# Antibody substitutions against a DUF2249 domain-containing protein

The target is a DUF2249 domain-containing protein from Pseudomonadota.

Target sequence: MSQERVLDVRGLEPPEPLERVLDAVATLQPGERVRMIHHREPCLLYPLLSKRGFNHLAEAKSEDHHEILIWRKGDAAAAPYGLQE

Starting antibody Fv, with heavy (H:) and light (L:) chains each numbered sequentially: VH: EVQLVESGGDLVKPGGSLKLSCAASGFTFSDYIMSWVRQTPDKRLEWVATISSDGSSTYYPDTVKGRFTISRDNAKNTLYLQMSSLKSEDTAMYYCTRKLYDDDFIIDINDYWGQGTSVTVSS VL: NIMMTQSPSSLAVSAGEKVTMNCKSSQSILDKVTGTNYLAWYQQKPGQSPKLLIYWEFIRASGVPDRFTGSGSGTDFTLTISSVQTEDLAVYYCHQFLRGSPQTFGGGTKLEIK

Structure prediction before any mutation:
Amino acid sequence: MSQERVLDVRGLEPPEPLERVLDAVATLQPGERVRMIHHREPCLLYPLLSKRGFNHLAEAKSEDHHEILIWRKGDAAAAPYGLQE
Amino acid sequence: EVQLVESGGDLVKPGGSLKLSCAASGFTFSDYIMSWVRQTPDKRLEWVATISSDGSSTYYPDTVKGRFTISRDNAKNTLYLQMSSLKSEDTAMYYCTRKLYDDDFIIDINDYWGQGTSVTVSS
Amino acid sequence: NIMMTQSPSSLAVSAGEKVTMNCKSSQSILDKVTGTNYLAWYQQKPGQSPKLLIYWEFIRASGVPDRFTGSGSGTDFTLTISSVQTEDLAVYYCHQFLRGSPQTFGGGTKLEIK
């Protein structure tokens, strides 16, 4: 039942990937999550997300294809299937 | 193992000129923004200059603008600081620094520092 | 320019004690894009060059022990060492790197071990 917004930041130059992901998560509605597509795992983003009240789950699809799910803390309807806190 | 090795520090008279070099190894030099930071005898740290990864943009505080020029040679993995019109307040240990690289962020912090080269401006 | 003021200028503690040192900025260093304070902490041991400890107020750099913690409120920032080790003898510097302003450093806090 979760709604996903897909955000592909591959090929963008910094700081545009950061700006786009922060804009996307700032407008998340209840039950919604962002799926960010990236060429690597963006580990520096995670503490920023946590401080802003977001959870993340990283999924490595291949060596150069990573997907990061981002949703508001406390939003069980937005959490990925099987990760209901 | 990131290494930054500065050289070219010397004793010079006021009004003199000096060129500092920093040899970089252990990383892809051309990917990184580089800076010079100095430490004066009273141990205070002062940012001196920053240069973009391809060398196209340079930045200076007012204290050195017009007197100092940062440059780089990416083929030689070397950063430079040309100093002119030197003053006694330019006396310091000069550090070559690497800025943190990230694909998603512009982060202007010094994640590696060389050992420094000493510049003394004295009559 | 943004002035960074550190206090105390020096302090001495016994190994195992908790240490707190402060850094204050003369104006906001909050970056609007990231929503974080653009503050870093560096450690300079005797005879060595500075080493990055913490950036963005609270993020430990790679290899930095968990006993080092950064925090802040408004323009007041704190570096805390939860249980000081003898190898923590150093001068600690804060650094602001807000985009659009010349970078500036605090004057340092010298930590001594009794």
């Amino acid at each position: 039942m979760s709604q996903e917004r897909v955000l592909d930041v591959r090929g963008l130059e910094p700081p545009e990937p950061l700006e786009r992901v922060l804009d996307a998560v700032a407008t998340l509605q209840p039950g919604e999550r962002v799926r960010m597509i990236h060429h690597r795992e963006p580990c520096l983003l995670y503490p920023l997300l946590s401080k802003r009240g977001f959870n993340h789950l990283a999924e490595a699809k291949s060596e150069d294809h990573h997907e990061i799910l981002i949703w508001r803390k406390g939003d069980a309807a937005a959490a990925p299937y099987g990760l209901q806190e | 193992e990131v290494q930054l090795v500065e050289s070219g520090g010397d004793l010079v008279k006021p009004g003199g000129s000096l060129k500092l070099s920093c040899a970089a190894s252990g990383f892809t030099f051309s990917d990184y923004i580089m800076s010079w930071v100095r430490q004066t005898p009273d141990k205070r740290l002062e940012w001196v200059a920053t240069i973009s990864s391809d060398g196209s943009s340079t930045y200076y505080p007012d204290t050195v603008k017009g007197r100092f020029t940062i440059s780089r040679d990416n083929a030689k993995n070397t950063l430079y600081l040309q100093m002119s019109s030197l003053k006694s307040e330019d006396t310091a240990m000069y550090y070559c620094t690497r800025k943190l690289y990230d694909d998603d962020f512009i982060i202007d912090i010094n994640d590696y520092w060389g050992q420094g080269t000493s510049v003394t401006v004295s009559s | 320019n943004i002035m960074m003021t550190q206090s105390p200028s020096s302090l001495a503690v016994s190994a195992g004690e908790k240490v707190t040192m402060n850094c204050k900025s003369s104006q906001s260093i909050l970056d609007k894009v990231t929503g974080t304070n653009y503050l870093a902490w560096y450690q300079q041991k005797p005879g060595q060059s500075p080493k990055l400890l913490i950036y963005w107020e609270f993020i430990r750099a790679s290899g930095v022990p968990d006993r080092f913690t950064g925090s802040g409120s408004g323009t007041d920032f704190t570096l805390t060492i939860s249980s000081v080790q003898t190898e923590d003898l150093a001068v600690y510097y804060c650094h602001q790197f807000l985009r659009g302003s010349p970078q500036t450093f605090g004057g340092g806090t010298k930590l001594e071990i009794k």

Every structure and outcome here is a computed prediction, unconfirmed by experiment.

## Near the target's basic residues

Round 1 makes L:G35R in CDR-L1, where the glycine grazes target R52. Going by predicted binding, keep or toss? Either, as it hardly changes, and the starting design remains the current lead. The arginine only brushes target D23 and R52, probably too loosely for its charge to matter.

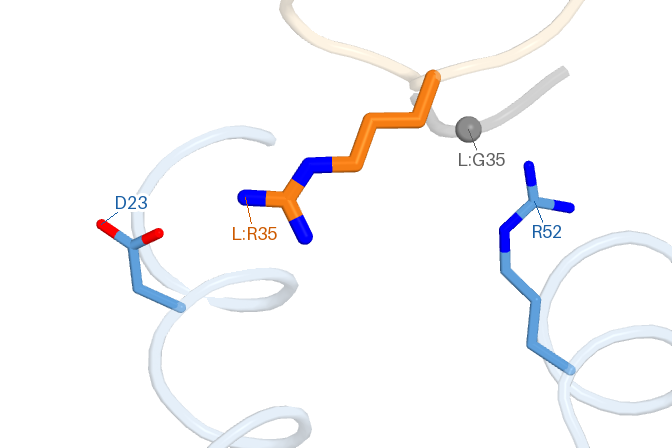
L:G35R beside target D23 and R52, with the old side chain gray, the new one orange and the target's residues blue. In every panel, a dashed line is a polar contact in that particular model; a bond that most other predictions lack is treated as absent in the text.

Round 2 pairs H:D104E in CDR-H3 with L:F58D in CDR-L2. The aspartate lies against target P17 and hydrogen-bonds to H38, while the phenylalanine rests on target K51. Is this variant predicted to strengthen or weaken binding? To strengthen it, so both substitutions enter the current lead.

H:E104 keeps the old contacts and adds a salt bridge to target R40, and L:D58 forms one with K51. Nearby, H:F105 gains target P42 and H:I107 gains L44, while H:D103 trades H39 for P14. Better charge pairing is a plausible reason, though neither substitution can be credited alone.

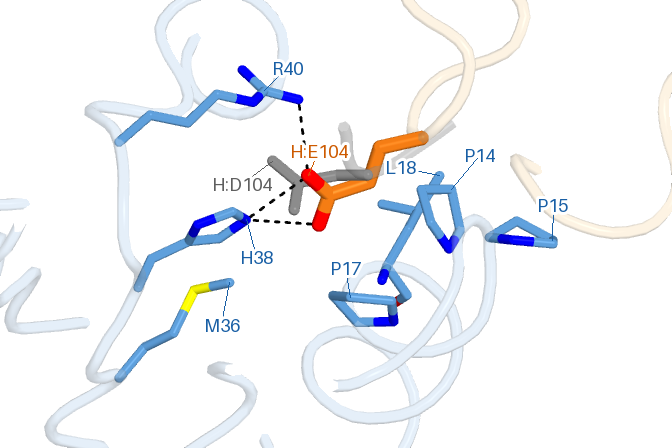
H:D104E among target P17, H38 and R40.

## Around target L44, K51 and R52

Round 3 tries L:Y55L, at a framework tyrosine lightly touching target L44 and P47. Would ordering it give a better predicted binder than the current lead? No, a worse one. The leucine has no steady target contact, and H:E104 loses its bridge to R40 while H:F105 leaves P42. The ring may help hold CDR-H3 in position.

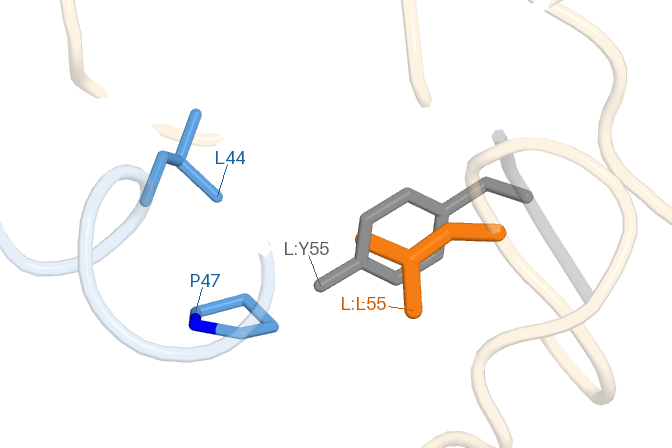
L:Y55L near target L44 and P47.

Round 4 makes H:L100R, replacing a CDR-H3 leucine that sits against target L44. How would you describe the expected impact on binding? Negative, most likely. The arginine still reaches L44, but the antibody shifts and H:D102 loses both L44 and its salt bridge to target R40. A long, charged side chain probably suits this greasy spot poorly.

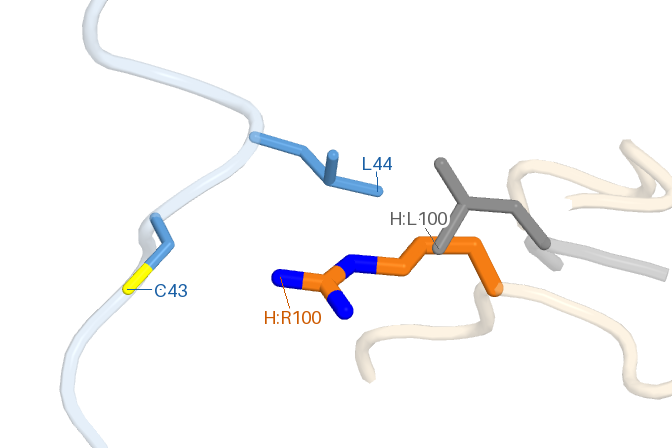
H:L100R beside target C43 and L44.

Round 5 combines H:L100F, at the leucine on target L44, with L:D58E, at the aspartate bridging to target K51. How does the variant stack up against the current lead on modelled binding? Roughly level, so neither is adopted. The phenylalanine keeps L44 and the glutamate keeps the bridge. Each preserves the old chemistry, which may explain the tie.

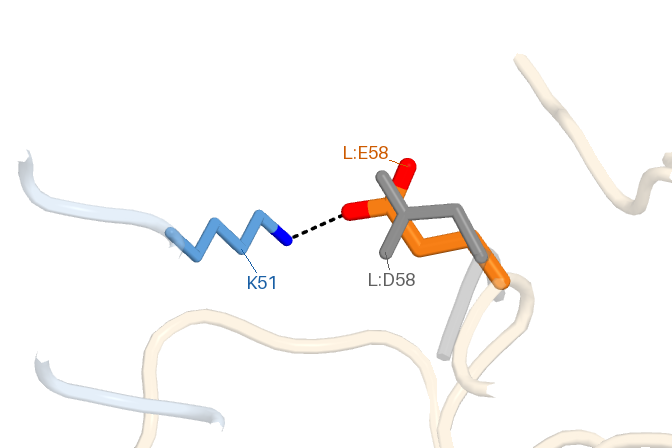
L:D58E next to target K51.

Round 6 returns to the glycine skimming target R52, with L:G35N. Keep or toss, on predicted binding? Either; binding is about the same and the glycine stays. Asparagine also makes only glancing contact with R52. Together with round 1, this suggests a tolerant position at the rim.

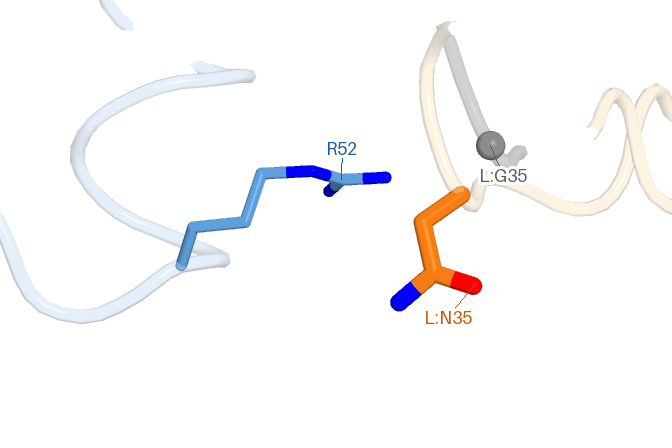
L:G35N next to target R52.

Round 7 tests H:L100Y, again at the leucine against target L44. Should binding strengthen or weaken in the model? It is predicted to weaken. The tyrosine keeps L44 and hydrogen-bonds to the backbone of target C43, but the binding pose moves. H:D102 and H:F105 come off L44, H:F105 meets target V21 and M36, and H:E104 loses its bridge to R40.

Since phenylalanine was tolerated in round 5, albeit with a second substitution, the hydroxyl is the likely trouble. A new hydrogen bond can cost more than it brings if the surrounding loop has to rearrange.

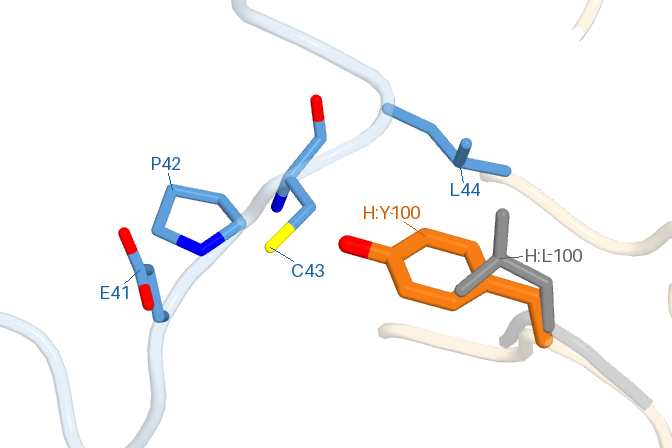
H:L100Y with target P42, C43 and L44, the old binder overlaid on the new pose.

Round 8 makes L:D58Q and L:I59S in CDR-L2. The aspartate pairs with target K51, and the isoleucine covers P47 and K51. Would ordering this pair give a better predicted binder? No, a worse one. The variant cannot be placed reliably, so its contacts are unknown. Giving up a charge pair and a nonpolar contact together may leave this loop too little grip.

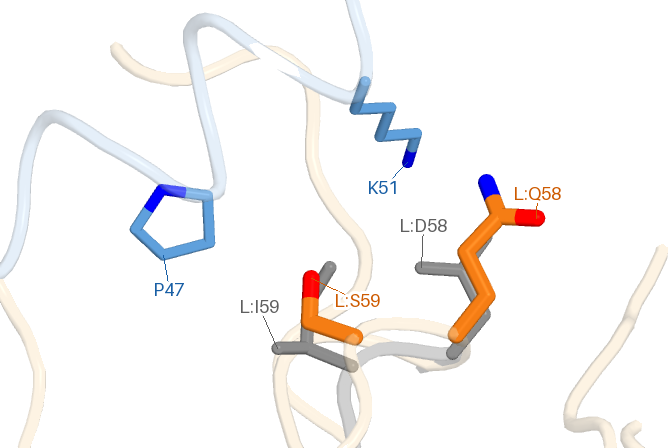
L:D58Q and L:I59S near target P47 and K51.

Round 9 brings together H:L100F, H:D103S and L:Y55H. The leucine contacts target L44, the aspartate contacts P14, and the tyrosine brushes L44 and P47. What impact on binding do you expect? Strongly negative, by prediction, with no trustworthy arrangement of the complex. Rounds 3 and 5 make L:Y55H a likelier suspect than H:L100F, but H:D103S could also be responsible.

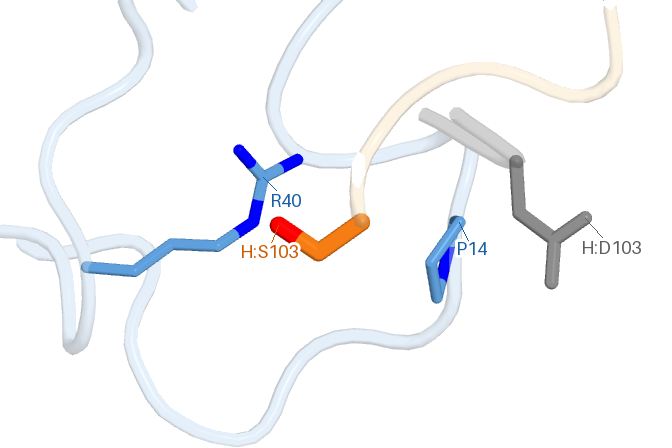
H:D103S near target P14 and R40, with the variant overlaid on the earlier design's pose.

## The CDR-H3 loop and the light-chain loops

Round 10 joins H:E104D to L:T36N in CDR-L1. The glutamate touches target P17, hydrogen-bonds to H38 and bridges to R40; the threonine grazes target L48 and K51. Where does the variant stand against the current lead on predicted binding? Behind it, and its position on the target is uncertain. The shorter acid may fall short of R40, as in the starting design, though the asparagine may share the blame.

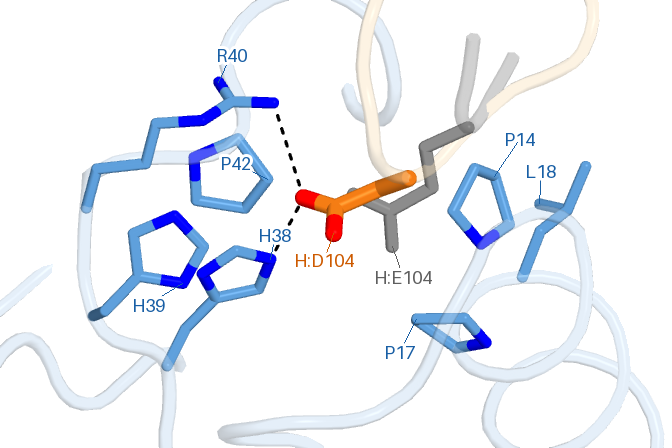
H:E104D among target P17, H38 and R40.

Round 11 changes CDR-H3 with H:L100K, H:D103S and H:F105L. The leucine meets target L44, the aspartate meets P14, and the phenylalanine nestles among L18, P42, L44 and L45. Keep or toss, judging by computed binding? Toss; it worsens, and no dependable pose emerges. A positive charge beside L44 echoes round 4, and leucine may underfill the space the ring occupied, but the effects cannot be separated.

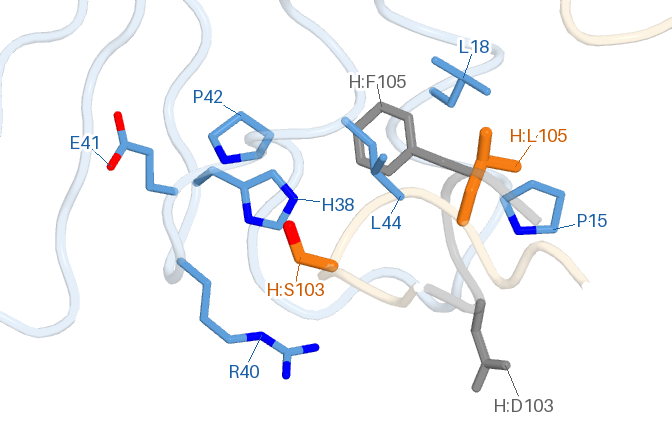
H:F105L and H:D103S near target L18, R40, P42 and L44.

Round 12 makes L:Q103K in CDR-L3, where the glutamine has no lasting contact with the target. Is it predicted to strengthen or weaken binding? To strengthen it greatly, and this variant becomes the current lead. The lysine makes no steady target contact either, and the only gain is H:I106 settling against target P15. An indirect effect on loop positioning is possible, but the contacts do not explain a change this large.

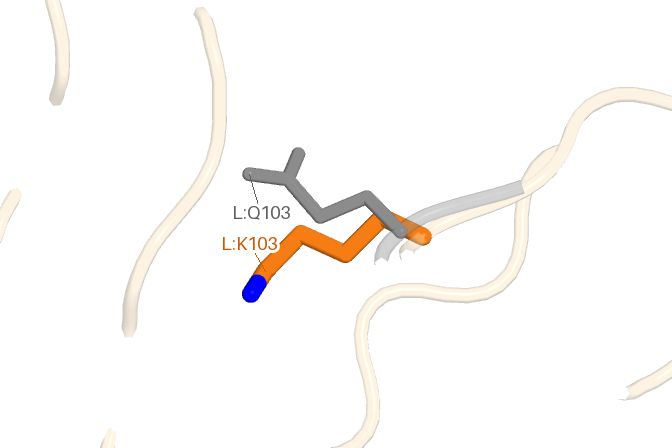
L:Q103K, with no target residue close enough to be drawn.

Round 13 pairs H:D102Y with L:W56Y in CDR-L2. The aspartate bridges to target R40 and touches L44. The tryptophan lies across target L44 and L48 and has a backbone hydrogen bond with K51. Would ordering this variant improve on the current lead? No, it is predicted to bind far worse, and its placement is unresolved. Losing the acid, shrinking the ring or both could account for that.

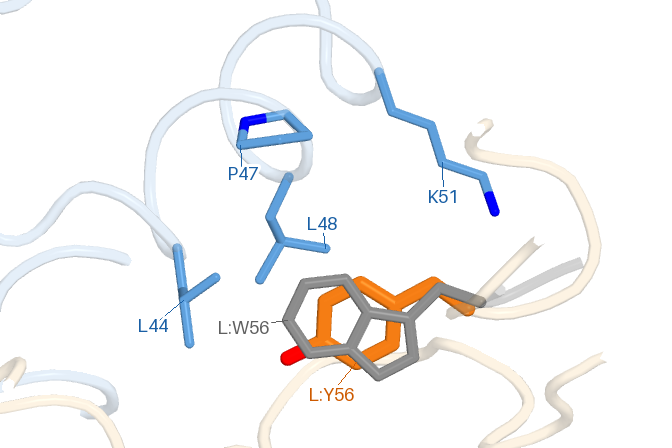
L:W56Y beside target L44, P47, L48 and K51.

Round 14 tries L:T34Y and L:Y55R. The CDR-L1 threonine contacts target L48 and has a backbone hydrogen bond with R52, while the tyrosine skims target L44 and P47. How would you describe the modelled impact on binding? Very negative, with no reliable geometry to inspect. A ring may crowd the threonine's site, and arginine puts charge beside nonpolar residues at a position already sensitive in round 3.

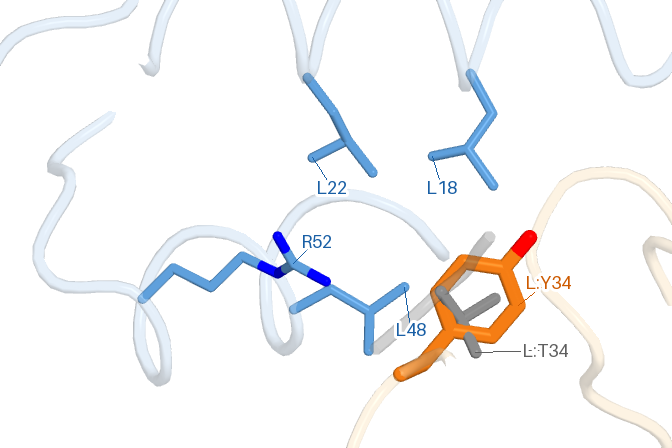
L:T34Y among target L18, L22, L48 and R52.

Round 15 makes H:D102H, H:D103F and H:E104V. H:D102 and H:E104 both bridge to target R40, with the former also touching L44 and the latter P14, P17 and H38. H:D103 rests on P14. How does this variant stack up on predicted binding? Far behind the current lead, and it cannot be positioned with confidence. The loop loses its whole acidic run, which probably leaves R40 without a partner.

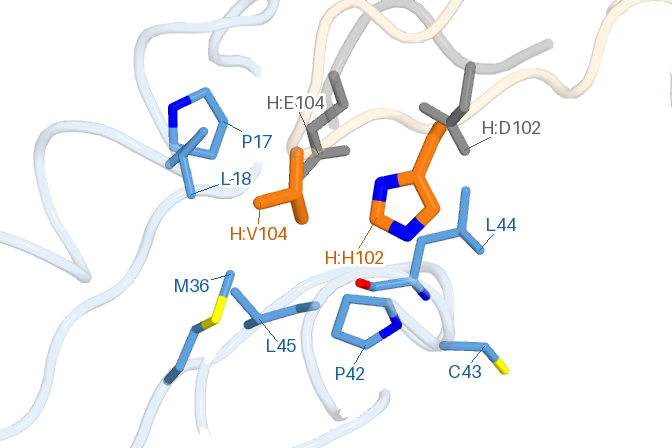
H:E104V and H:D102H near target P17, L18, P42 and L44.

Round 16 combines L:T36V, L:D58F and L:I59A. The threonine now hydrogen-bonds to target K51, the aspartate bridges to it, and the isoleucine covers P47 and K51. Keep or toss, as predicted binding goes? Keep; it improves, and all three pass into the current lead.

The valine contacts target L48, the restored phenylalanine spreads over P47 and K51, and the alanine just reaches P47. L:V33 loses target L18. Nonpolar coverage of this helix seems to outweigh polar bonds to K51, perhaps because an exposed lysine is already well solvated. The gain belongs to the set, but it shows that the K51 salt bridge from round 2 is dispensable.

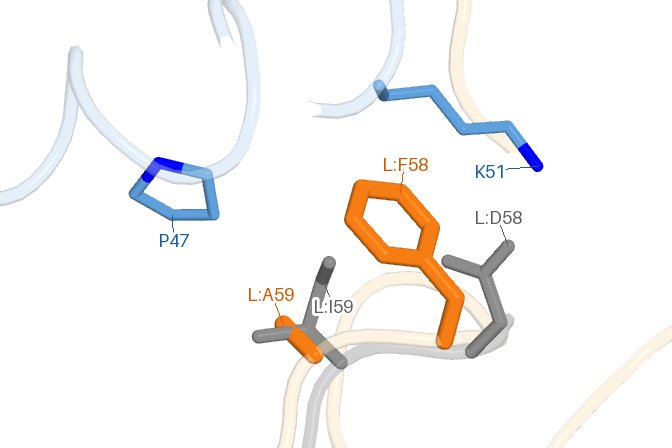
L:D58F and L:I59A beside target P47 and K51.

Round 17 tests H:I106F and H:N110F in CDR-H3 with L:F97Y in CDR-L3. The isoleucine lies on target P15, and the other two have no steady target contact. Is binding predicted to strengthen or weaken? To weaken sharply.

H:F106 reaches both P14 and P15, while the other new residues still make no lasting contact. H:E104 loses P14 and P17, and an R40 salt bridge passes from H:D102 to H:D103. The bigger ring may displace the acidic run, although the other substitutions could distort the loops from behind.

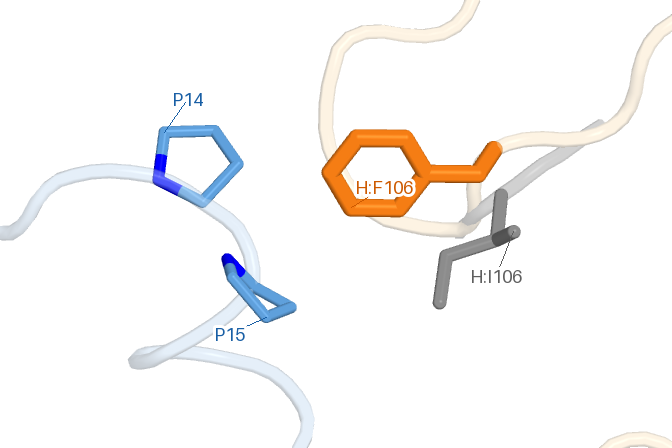
H:I106F beside target P14 and P15.

## The interface as a whole

The best design is the one from round 16, predicted to bind far better than the start and modelled with a confident interface. It carries H:D104E, L:T36V, L:I59A and L:Q103K, with light-chain position 58 back at phenylalanine.

Final sequence: VH: EVQLVESGGDLVKPGGSLKLSCAASGFTFSDYIMSWVRQTPDKRLEWVATISSDGSSTYYPDTVKGRFTISRDNAKNTLYLQMSSLKSEDTAMYYCTRKLYDDEFIIDINDYWGQGTSVTVSS VL: NIMMTQSPSSLAVSAGEKVTMNCKSSQSILDKVTGVNYLAWYQQKPGQSPKLLIYWEFARASGVPDRFTGSGSGTDFTLTISSVQTEDLAVYYCHQFLRGSPKTFGGGTKLEIK

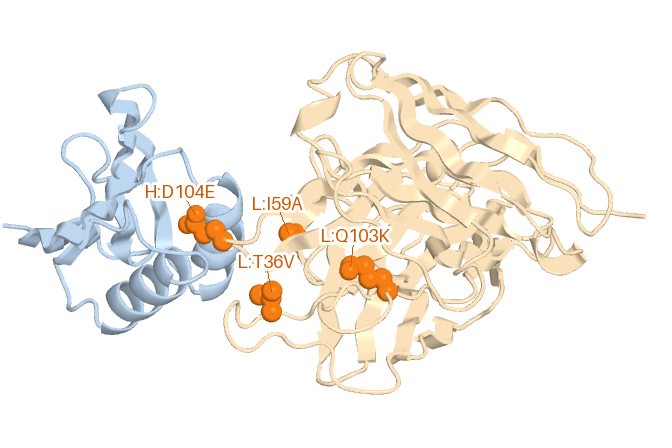
The final complex, with the target pale blue, the binder pale orange and side chains that differ from the start as orange spheres.

The predictions favor a nonpolar core around target L44. H:F105 sits among L18, P42, L44 and L45, supported by H:L100, H:I107 and the aromatic rings of L:Y55 and L:W56. Beside it, they favor acids facing target R40: H:D102 and H:E104, the latter also hydrogen-bonding to H38.

Along target P47, L48 and K51, the preferred combination is nonpolar, with L:V36, L:F58 and a small L:A59. L:T34 holds a backbone hydrogen bond with R52, and neighbouring L:G35 tolerates both replacements tried. L:K103 is worth keeping for its large predicted benefit, even without a direct contact.

The predictions argue against charged or hydroxyl-bearing side chains at heavy-chain position 100 and against replacing L:Y55. With less certainty, because these changes came in groups, they also disfavor stripping the CDR-H3 acids, shrinking H:F105 or L:W56, and enlarging L:T34 or H:I106.